Interviewer: What surface does the binder cover?

Designer: A patch of strands, loops and helix on a NUDIX domain-containing protein from Hyphomicrobiales, where hydrophobic side chains lie among charged ones. The binder is a nanobody. Its structures and all effects on binding are computed, with nothing measured.

Interviewer: The target sequence is: MDVGNMSQPKHSGTDPELRQAEPTGFDLRRLARRLRLRLYHVFFLVRRPMTLGVRMLAFDRDGRVFLVRHTYVSGWHLPGGGVEPGETVLQAVEKELFEEGNLTLVEAPRLAGIYLNRGASRRDHVVLYHCALVAQERVKQADREIAEAGFFDVDALPEGTTPATRKRLAELNGSEASPYW

The starting nanobody, numbered sequentially rather than by an antibody scheme, is: QVQLQESGGGLVQAGGSLRLSCATSTHLSSFKAVAWFRQAPGKEREFVAVLNVISGFTDYANSVKNRFTISRDNAKNTVYLQMNSLKPEDTAVYYCAATVRSSGPYDEERYGNWGQGTQVTVSS

Computed backbone of the complex, before any changes:
């Protein structure tokens, strides 16, 4: 009997959750509230799924920006991907930089902005990070997901660089920031 | 015609601080990098600090590292050099320079736009 010194003498059948000094520790009403809250939470998760992505403006020592071209979508994009359950946004972007470009952060990254990505869905948001210097130990070789990746001069971006990528680079130079990707 | 103008130089006691300013006649975004160089009497002009305008990356000569900080204010089209813990060997004419070239930011030949220079004198 774990609660011997915490005996709770009396209960009202309807609403006495906090009026007594003794804990009932084993209160079915408290258990029911917890279950109800869990069911409520699950209900809202099903009804309002949102996705979160992360991208990075990653620069080399010469100020060139890292871009990737995937095998399964058109165009040149900033490196990044989806944020998975259980990881922070920064963990996600560091993982994607390593996977997509063999990149590691040399300078501390900063949060540059958060955007609604209407092109994907009305429920997708993109977090943009900025890192003034990354290092690449080995040039990224093509694989099943990455057709090509590399550093590009911002004045000589490859053909097919996405409008979202071009907007983010323009915002570095004082263009008014958009809330949309 | 791009113009760069330095200001903030002067005489300061050793251990003191100064902030140099480099105002540009155009948006800073028209450049790839802005740098500070200095020339002491009887010496070659030498690199001091650089700011990559695109990425925000900064770098410094070893002689000034941890004492000098380069920064910018885009709204004022101005680049700054904060100089702390000044030493008599920091006495020089300080030049602001800007380039539209993407590589070699430490080489003065890369820079096509220069200011007139501002004198910094550190007394012992």
């Amino acid at each position: 009997m774990d609660v011997g010194n915490m005996s709770q003498p009396k209960h009202s059948g309807t609403d006495p959750e906090l009026r007594q000094a003794e804990p009932t520790g084993f209160d079915l009403r408290r258990l029911a509230r917890r279950l109800r809250l869990r069911l409520y939470h699950v209900f809202f998760l099903v009804r309002r799924p949102m996705t979160l992505g992360v991208r990075m403006l990653a620069f080399d020592r010469d100020g060139r920006v890292f871009l990737v071209r995937h095998t399964y979508v058109s165009g040149w994009h900033l490196p990044g991907g989806g944020v998975e359950p259980g990881e922070t946004v920064l963990q996600a972007v560091e993982k994607e930089l390593f996977e997509e470009g063999n990149l590691t952060l040399v300078e501390a990254p900063r949060l540059a902005g958060i955007y609604l990505n209407r092109g994907a869905s009305r429920r997708d948001h993109v977090v943009l990070y900025h890192c003034a210097l990354v290092a690449q130990e080995r040039v990224k070789q093509a694989d099943r997901e990455i057709a090509e990746a590399g550093f590009f001069d911002v004045d000589a971006l490859p053909e097919g660089t996405t409008p979202a990528t071009r907007k983010r680079l323009a915002e570095l130079n004082g263009s008014e920031a958009s809330p949309y990707w | 015609q791009v113009q760069l103008q330095e200001s903030g130089g002067g005489l300061v006691q050793a251990g003191g601080s100064l902030r140099l300013s480099c105002a540009t006649s155009t948006h800073l975004s028209s450049f790839k990098a802005v740098a500070w160089f200095r020339q002491a009497p009887g010496k070659e002009r030498e690199f001091v600090a650089v700011l990559n305008v695109i990425s925000g990356f900064t770098d410094y000569a070893n002689s000034v590292k941890n004492r000098f900080t380069i920064s910018r204010d885009n709204a004022k089209n101005t680049v700054y050099l904060q100089m702390n813990s000044l030493k008599p060997e920091d006495t020089a004419v300080y030049y602001c320079a800007a380039t539209v070239r993407s590589s070699g930011p430490y080489d003065e030949e890369r820079y096509g736009n220069w200011g007139q220079g501002t004198q910094v004198t550190v007394s012992s």

Tell me whether the S29->I + F57->Y + S103->T candidate gains or loses affinity.

Designer: It is predicted to lose a great deal. In the baseline, our best design so far, CDR1's S29 rests against target N173, CDR2's F57 against target R61 and L133, and CDR3's S103 grazes target D62. Each change adds bulk, and no reliable pose emerges, but the blame can't be divided.

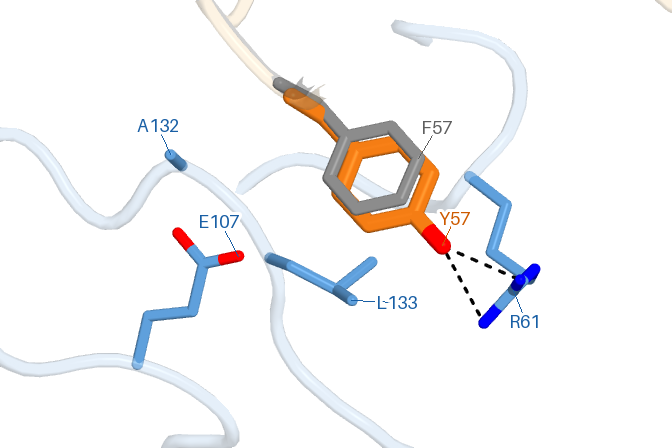
F57->Y near target R61, A132 and L133, with the old side chain gray, the new one orange and the target's residues blue. Dashes in these pictures mark polar contacts in a single prediction; a bond that most other predictions lack is treated as absent in the text.

Interviewer: Does S55->P improve affinity?

Designer: No, predicted affinity drops sharply. CDR2's S55 touches target F59, and a backbone hydrogen bond links it to target H130. With proline, the binder has no dependable placement. Proline lacks an amide hydrogen and restricts the backbone, so it probably disrupts that pairing.

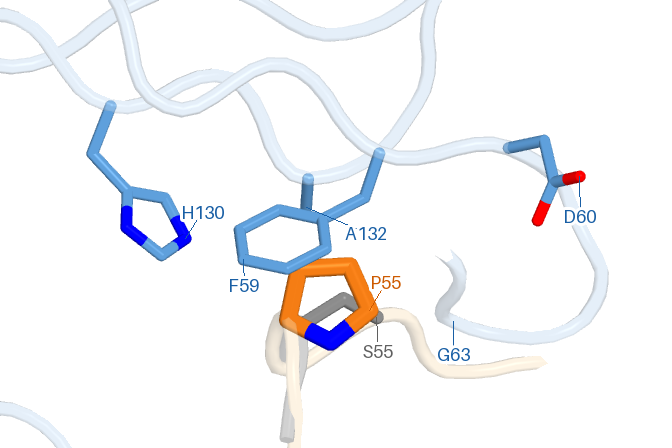
S55->P overlaid on the baseline pose, near target F59 and H130.

Interviewer: Assess whether S29->G + K32->R + N52->Q damages binding.

Designer: It doesn't; predicted binding improves, and this becomes the baseline. G29 makes a backbone hydrogen bond to target N173, which binder I54 now also touches. CDR1's K32 had salt bridges to target D153 and D155; arginine keeps the one to D155. In CDR2, N52 only skimmed target R61, D62 and G63, whereas the longer glutamine hydrogen-bonds to the R61 and G63 backbone and leans on D62. That reach may help, though no change is isolated.

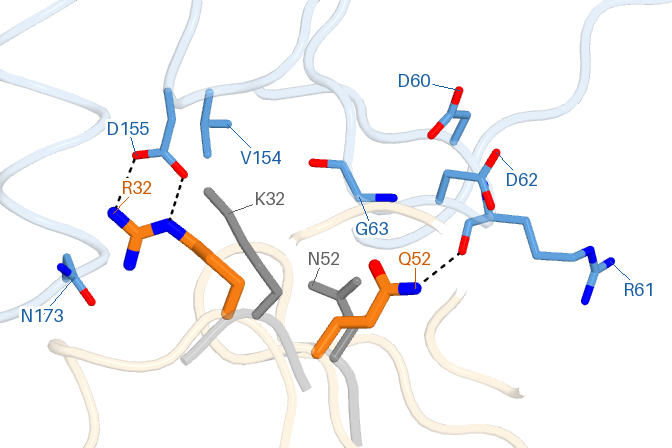
N52->Q and K32->R, with target R61, D62, G63 and D155.

Interviewer: Would R32->F + S55->L + F57->Y bind any differently from the baseline?

Designer: Yes, far more weakly in the prediction, with no trustworthy pose. Phenylalanine cannot keep the salt bridge to target D155, leucine may crowd target F59, and tyrosine adds a hydroxyl near target R61 and L133. Any could be responsible.

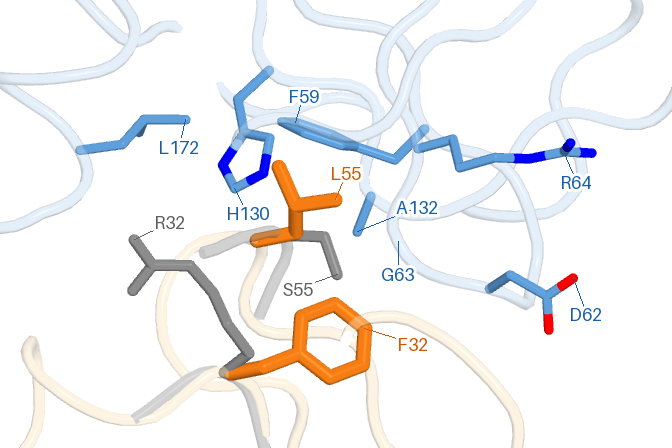
S55->L and R32->F overlaid on the baseline pose, with target F59, H130 and A132.

Interviewer: Does G29->A + I54->L + S55->P gain or lose affinity?

Designer: It loses heavily by prediction, and its placement is uncertain. Alanine adds a methyl beside target N173, and leucine reshapes the CDR2 side chain lying against target F59, V154 and N173. But the proline was already very harmful alone, so we learn little about the other two.

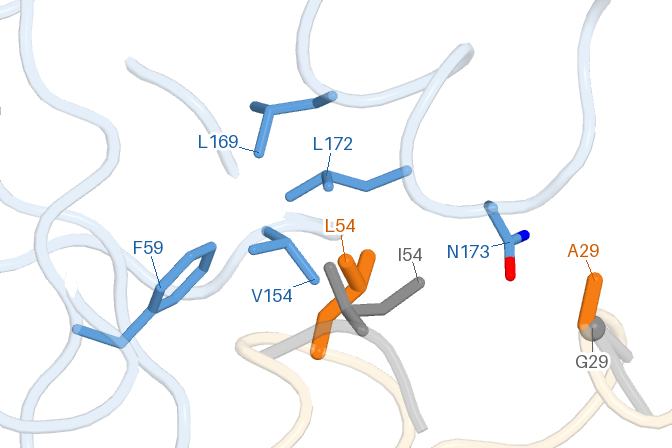
I54->L and G29->A overlaid on the baseline pose, near target F59, V154 and N173.

Interviewer: Tell me whether Q52->D improves affinity.

Designer: No, computed affinity falls steeply, leaving no credible pose. Glutamine's amide can donate hydrogen bonds to the backbone of target R61 and G63. Aspartate is shorter, cannot donate, and brings a negative charge toward target D62. The similarly sized asparagine was tolerated at the start, so I suspect charge and lost donors more than length.

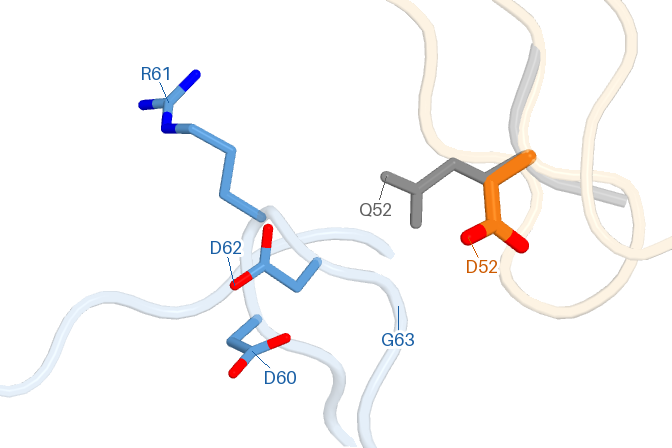
Q52->D overlaid on the baseline pose, beside target R61, D62 and G63.

Interviewer: Assess whether D59->Y damages binding.

Designer: It does; predicted binding suffers badly. The binder's D59, in CDR2, forms a salt bridge with target R61, while tyrosine only brushes that arginine. The ring apparently cannot make up for the lost charge pair.

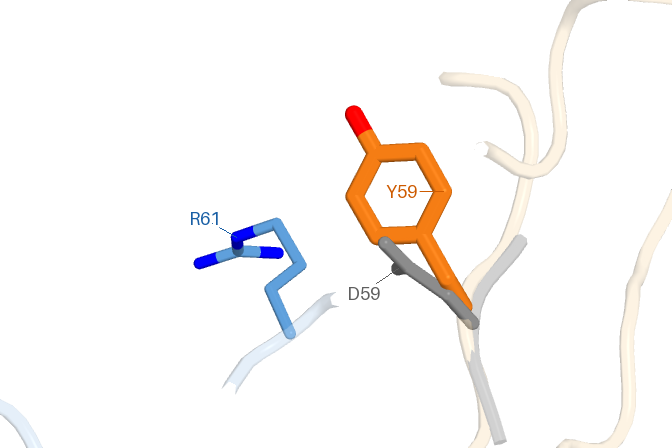
D59->Y beside target R61.

Interviewer: Would R32->Y + V53->Y + S55->T make any difference?

Designer: Yes, much weaker binding is expected, and no convincing pose appears. The positive charge facing target D155 goes, a large ring replaces a CDR2 valine that hardly reaches target N173, and a branched side chain arrives beside target F59. Their effects can't be separated here.

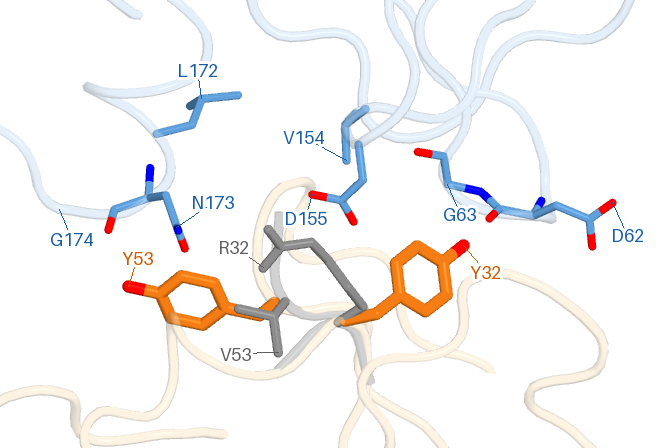
R32->Y and V53->Y overlaid on the baseline pose, near target D155, L172 and N173.

Interviewer: Does the V53->E candidate gain or lose affinity?

Designer: It loses predicted affinity. Valine's faint contact with target N173 gives way to a faint one with target L172, and binder Q52 stops leaning on target D62. The glutamate finds no charge partner and may disturb the loop, but these small shifts don't fully explain the loss.

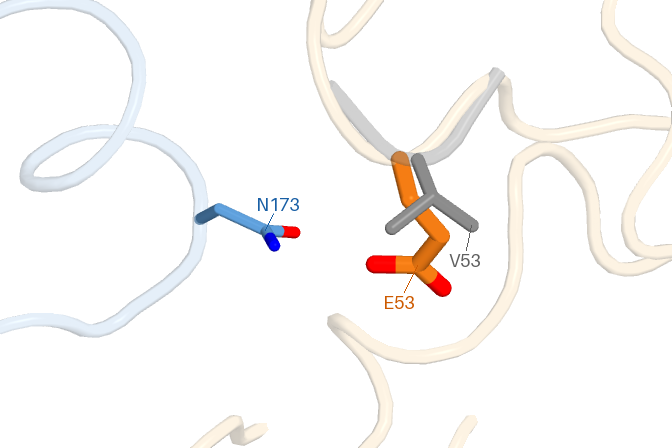
V53->E near target N173.

Interviewer: Does G29->S improve affinity?

Designer: No, predicted affinity is about steady, and the baseline keeps glycine. Serine retains the backbone hydrogen bond to target N173 and also nestles against it, to no clear benefit. This suggests the earlier gain owed little to glycine itself.

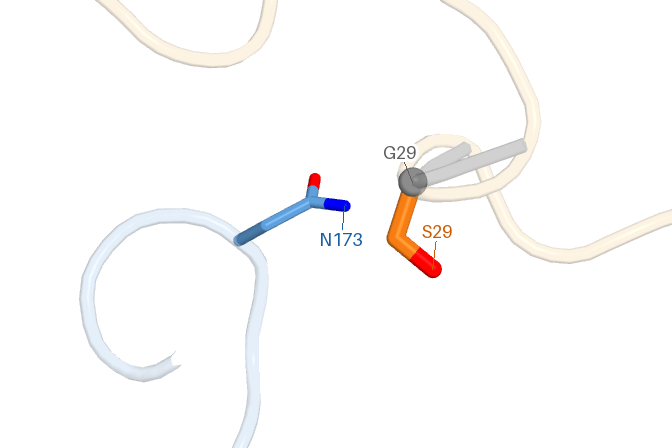
G29->S beside target N173.

Interviewer: Assess whether I54->A + S55->F + Y106->Q damages binding.

Designer: It does, severely, in the prediction, and the binder's position is unresolved. Alanine removes most of the side chain covering target F59 and V154, phenylalanine puts a ring where little serine fitted beside target H130, and CDR3 loses a tyrosine lightly touching target R61. A gap next to a bulge is plausible, but unproven.

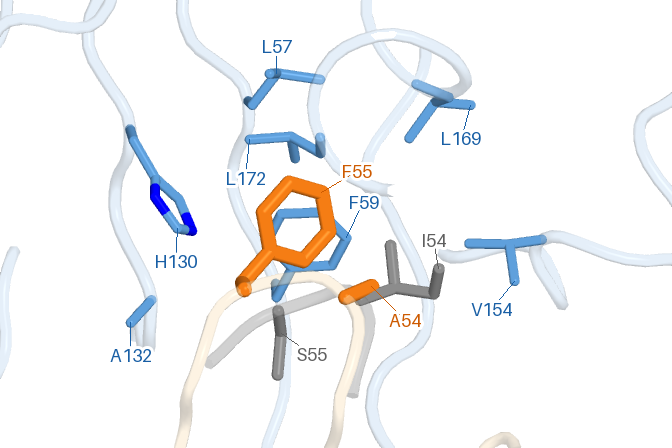
I54->A and S55->F overlaid on the baseline pose, with target F59, H130 and V154.

Interviewer: Would R32->Y alone bind any differently from the baseline?

Designer: Yes, it is modelled as binding far more weakly, without a reliable pose. Tyrosine cannot replace the salt bridge to target D155. Both lysine and arginine make that bridge, so this acidic loop seems to need a positive partner. That could also explain the earlier candidates with a ring here.

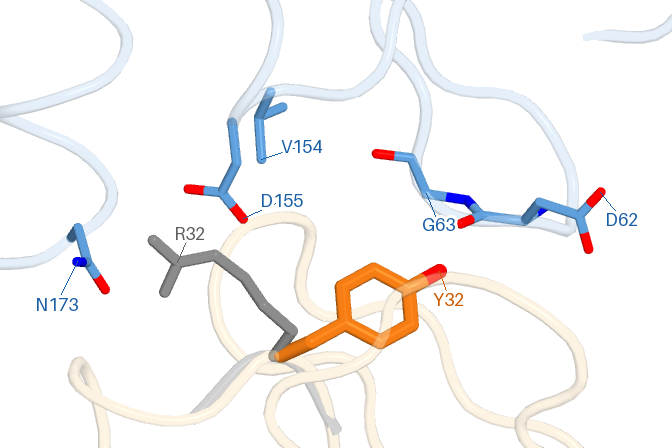
R32->Y overlaid on the baseline pose, near target V154 and D155.

Interviewer: Tell me whether R32->Y + Q52->S + I54->A gains or loses affinity.

Designer: A large loss is predicted, again with no settled placement. Serine is probably too short for glutamine's bonds to the target backbone, and alanine offers target F59 little surface. However, the tyrosine alone suffices for such a loss.

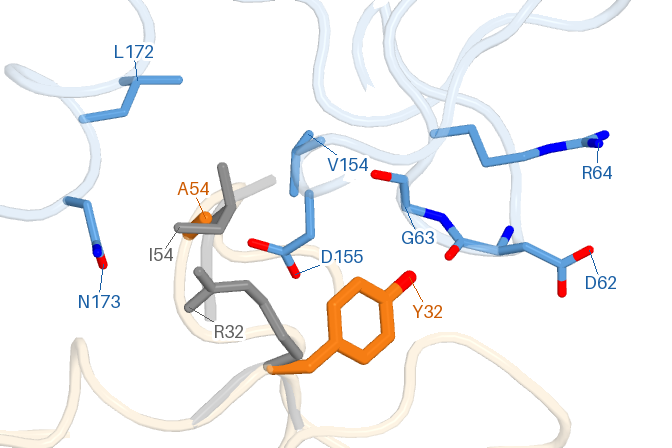
R32->Y and I54->A overlaid on the baseline pose, near target V154, D155 and N173.

Interviewer: Does T58->I improve affinity?

Designer: Yes, predicted affinity improves, and the change joins the baseline. Neither side chain at this CDR2 position keeps steady contact with the target. Elsewhere, binder I54 gains contact with target L172, while binder Q52 loses its contact with target D62. Isoleucine may subtly reposition the loop, but the contacts don't establish why it helps.

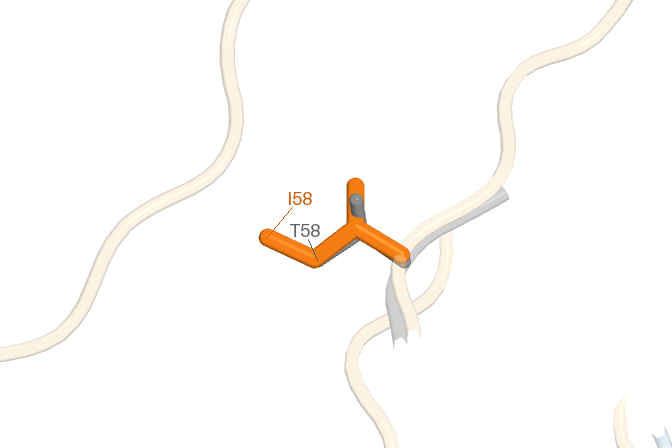
T58->I, with no target residue close enough to draw.

Interviewer: Assess whether R32->T + D59->V + Y106->W damages binding.

Designer: It does; computed binding suffers greatly, and no pose is dependable. The salt bridges to target D155 and R61 both lose their binder partners. Tryptophan also replaces Y106, which in this baseline lies against target R61 and hydrogen-bonds to it. The lost charges fit the earlier single changes, so tryptophan's own effect is unknown.

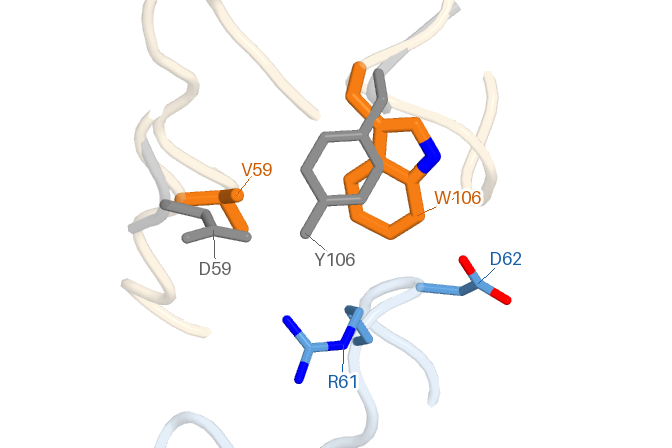
Y106->W and D59->V overlaid on the baseline pose, beside target R61 and D62.

Interviewer: Which design comes out best?

Designer: The one carrying S29->G + K32->R + N52->Q + T58->I. It is predicted to bind far better than the start, with moderate confidence in the interface. Its sequence is: QVQLQESGGGLVQAGGSLRLSCATSTHLGSFRAVAWFRQAPGKEREFVAVLQVISGFIDYANSVKNRFTISRDNAKNTVYLQMNSLKPEDTAVYYCAATVRSSGPYDEERYGNWGQGTQVTVSS

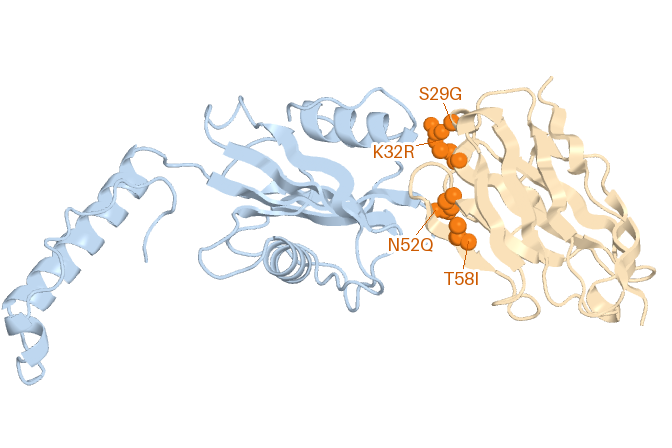
The final complex, with the target pale blue, the binder pale orange and the changed side chains as orange spheres.

Interviewer: What does this target want from a binder?

Designer: The predictions favor complementary charges: a positive side chain at binder position 32 for target D155, and aspartate at binder 59 for target R61. They favor glutamine at 52, reaching the backbone of target R61, and serine at 55, beside target F59 and H130. Glycine and serine both suit 29, and isoleucine helps at 58, apparently indirectly.

The best design also sets binder I54 against target F59, L172 and N173, binder F57 against target R61, A132 and L133, and binder Y106 against target R61, though none was changed alone. Binder S102 hydrogen-bonds to target D153.

The predictions argue against tyrosine in place of either salt-bridging residue, acids at binder 52 or 53, and proline at 55. Larger side chains at 55 also look risky, although they appear only alongside other changes.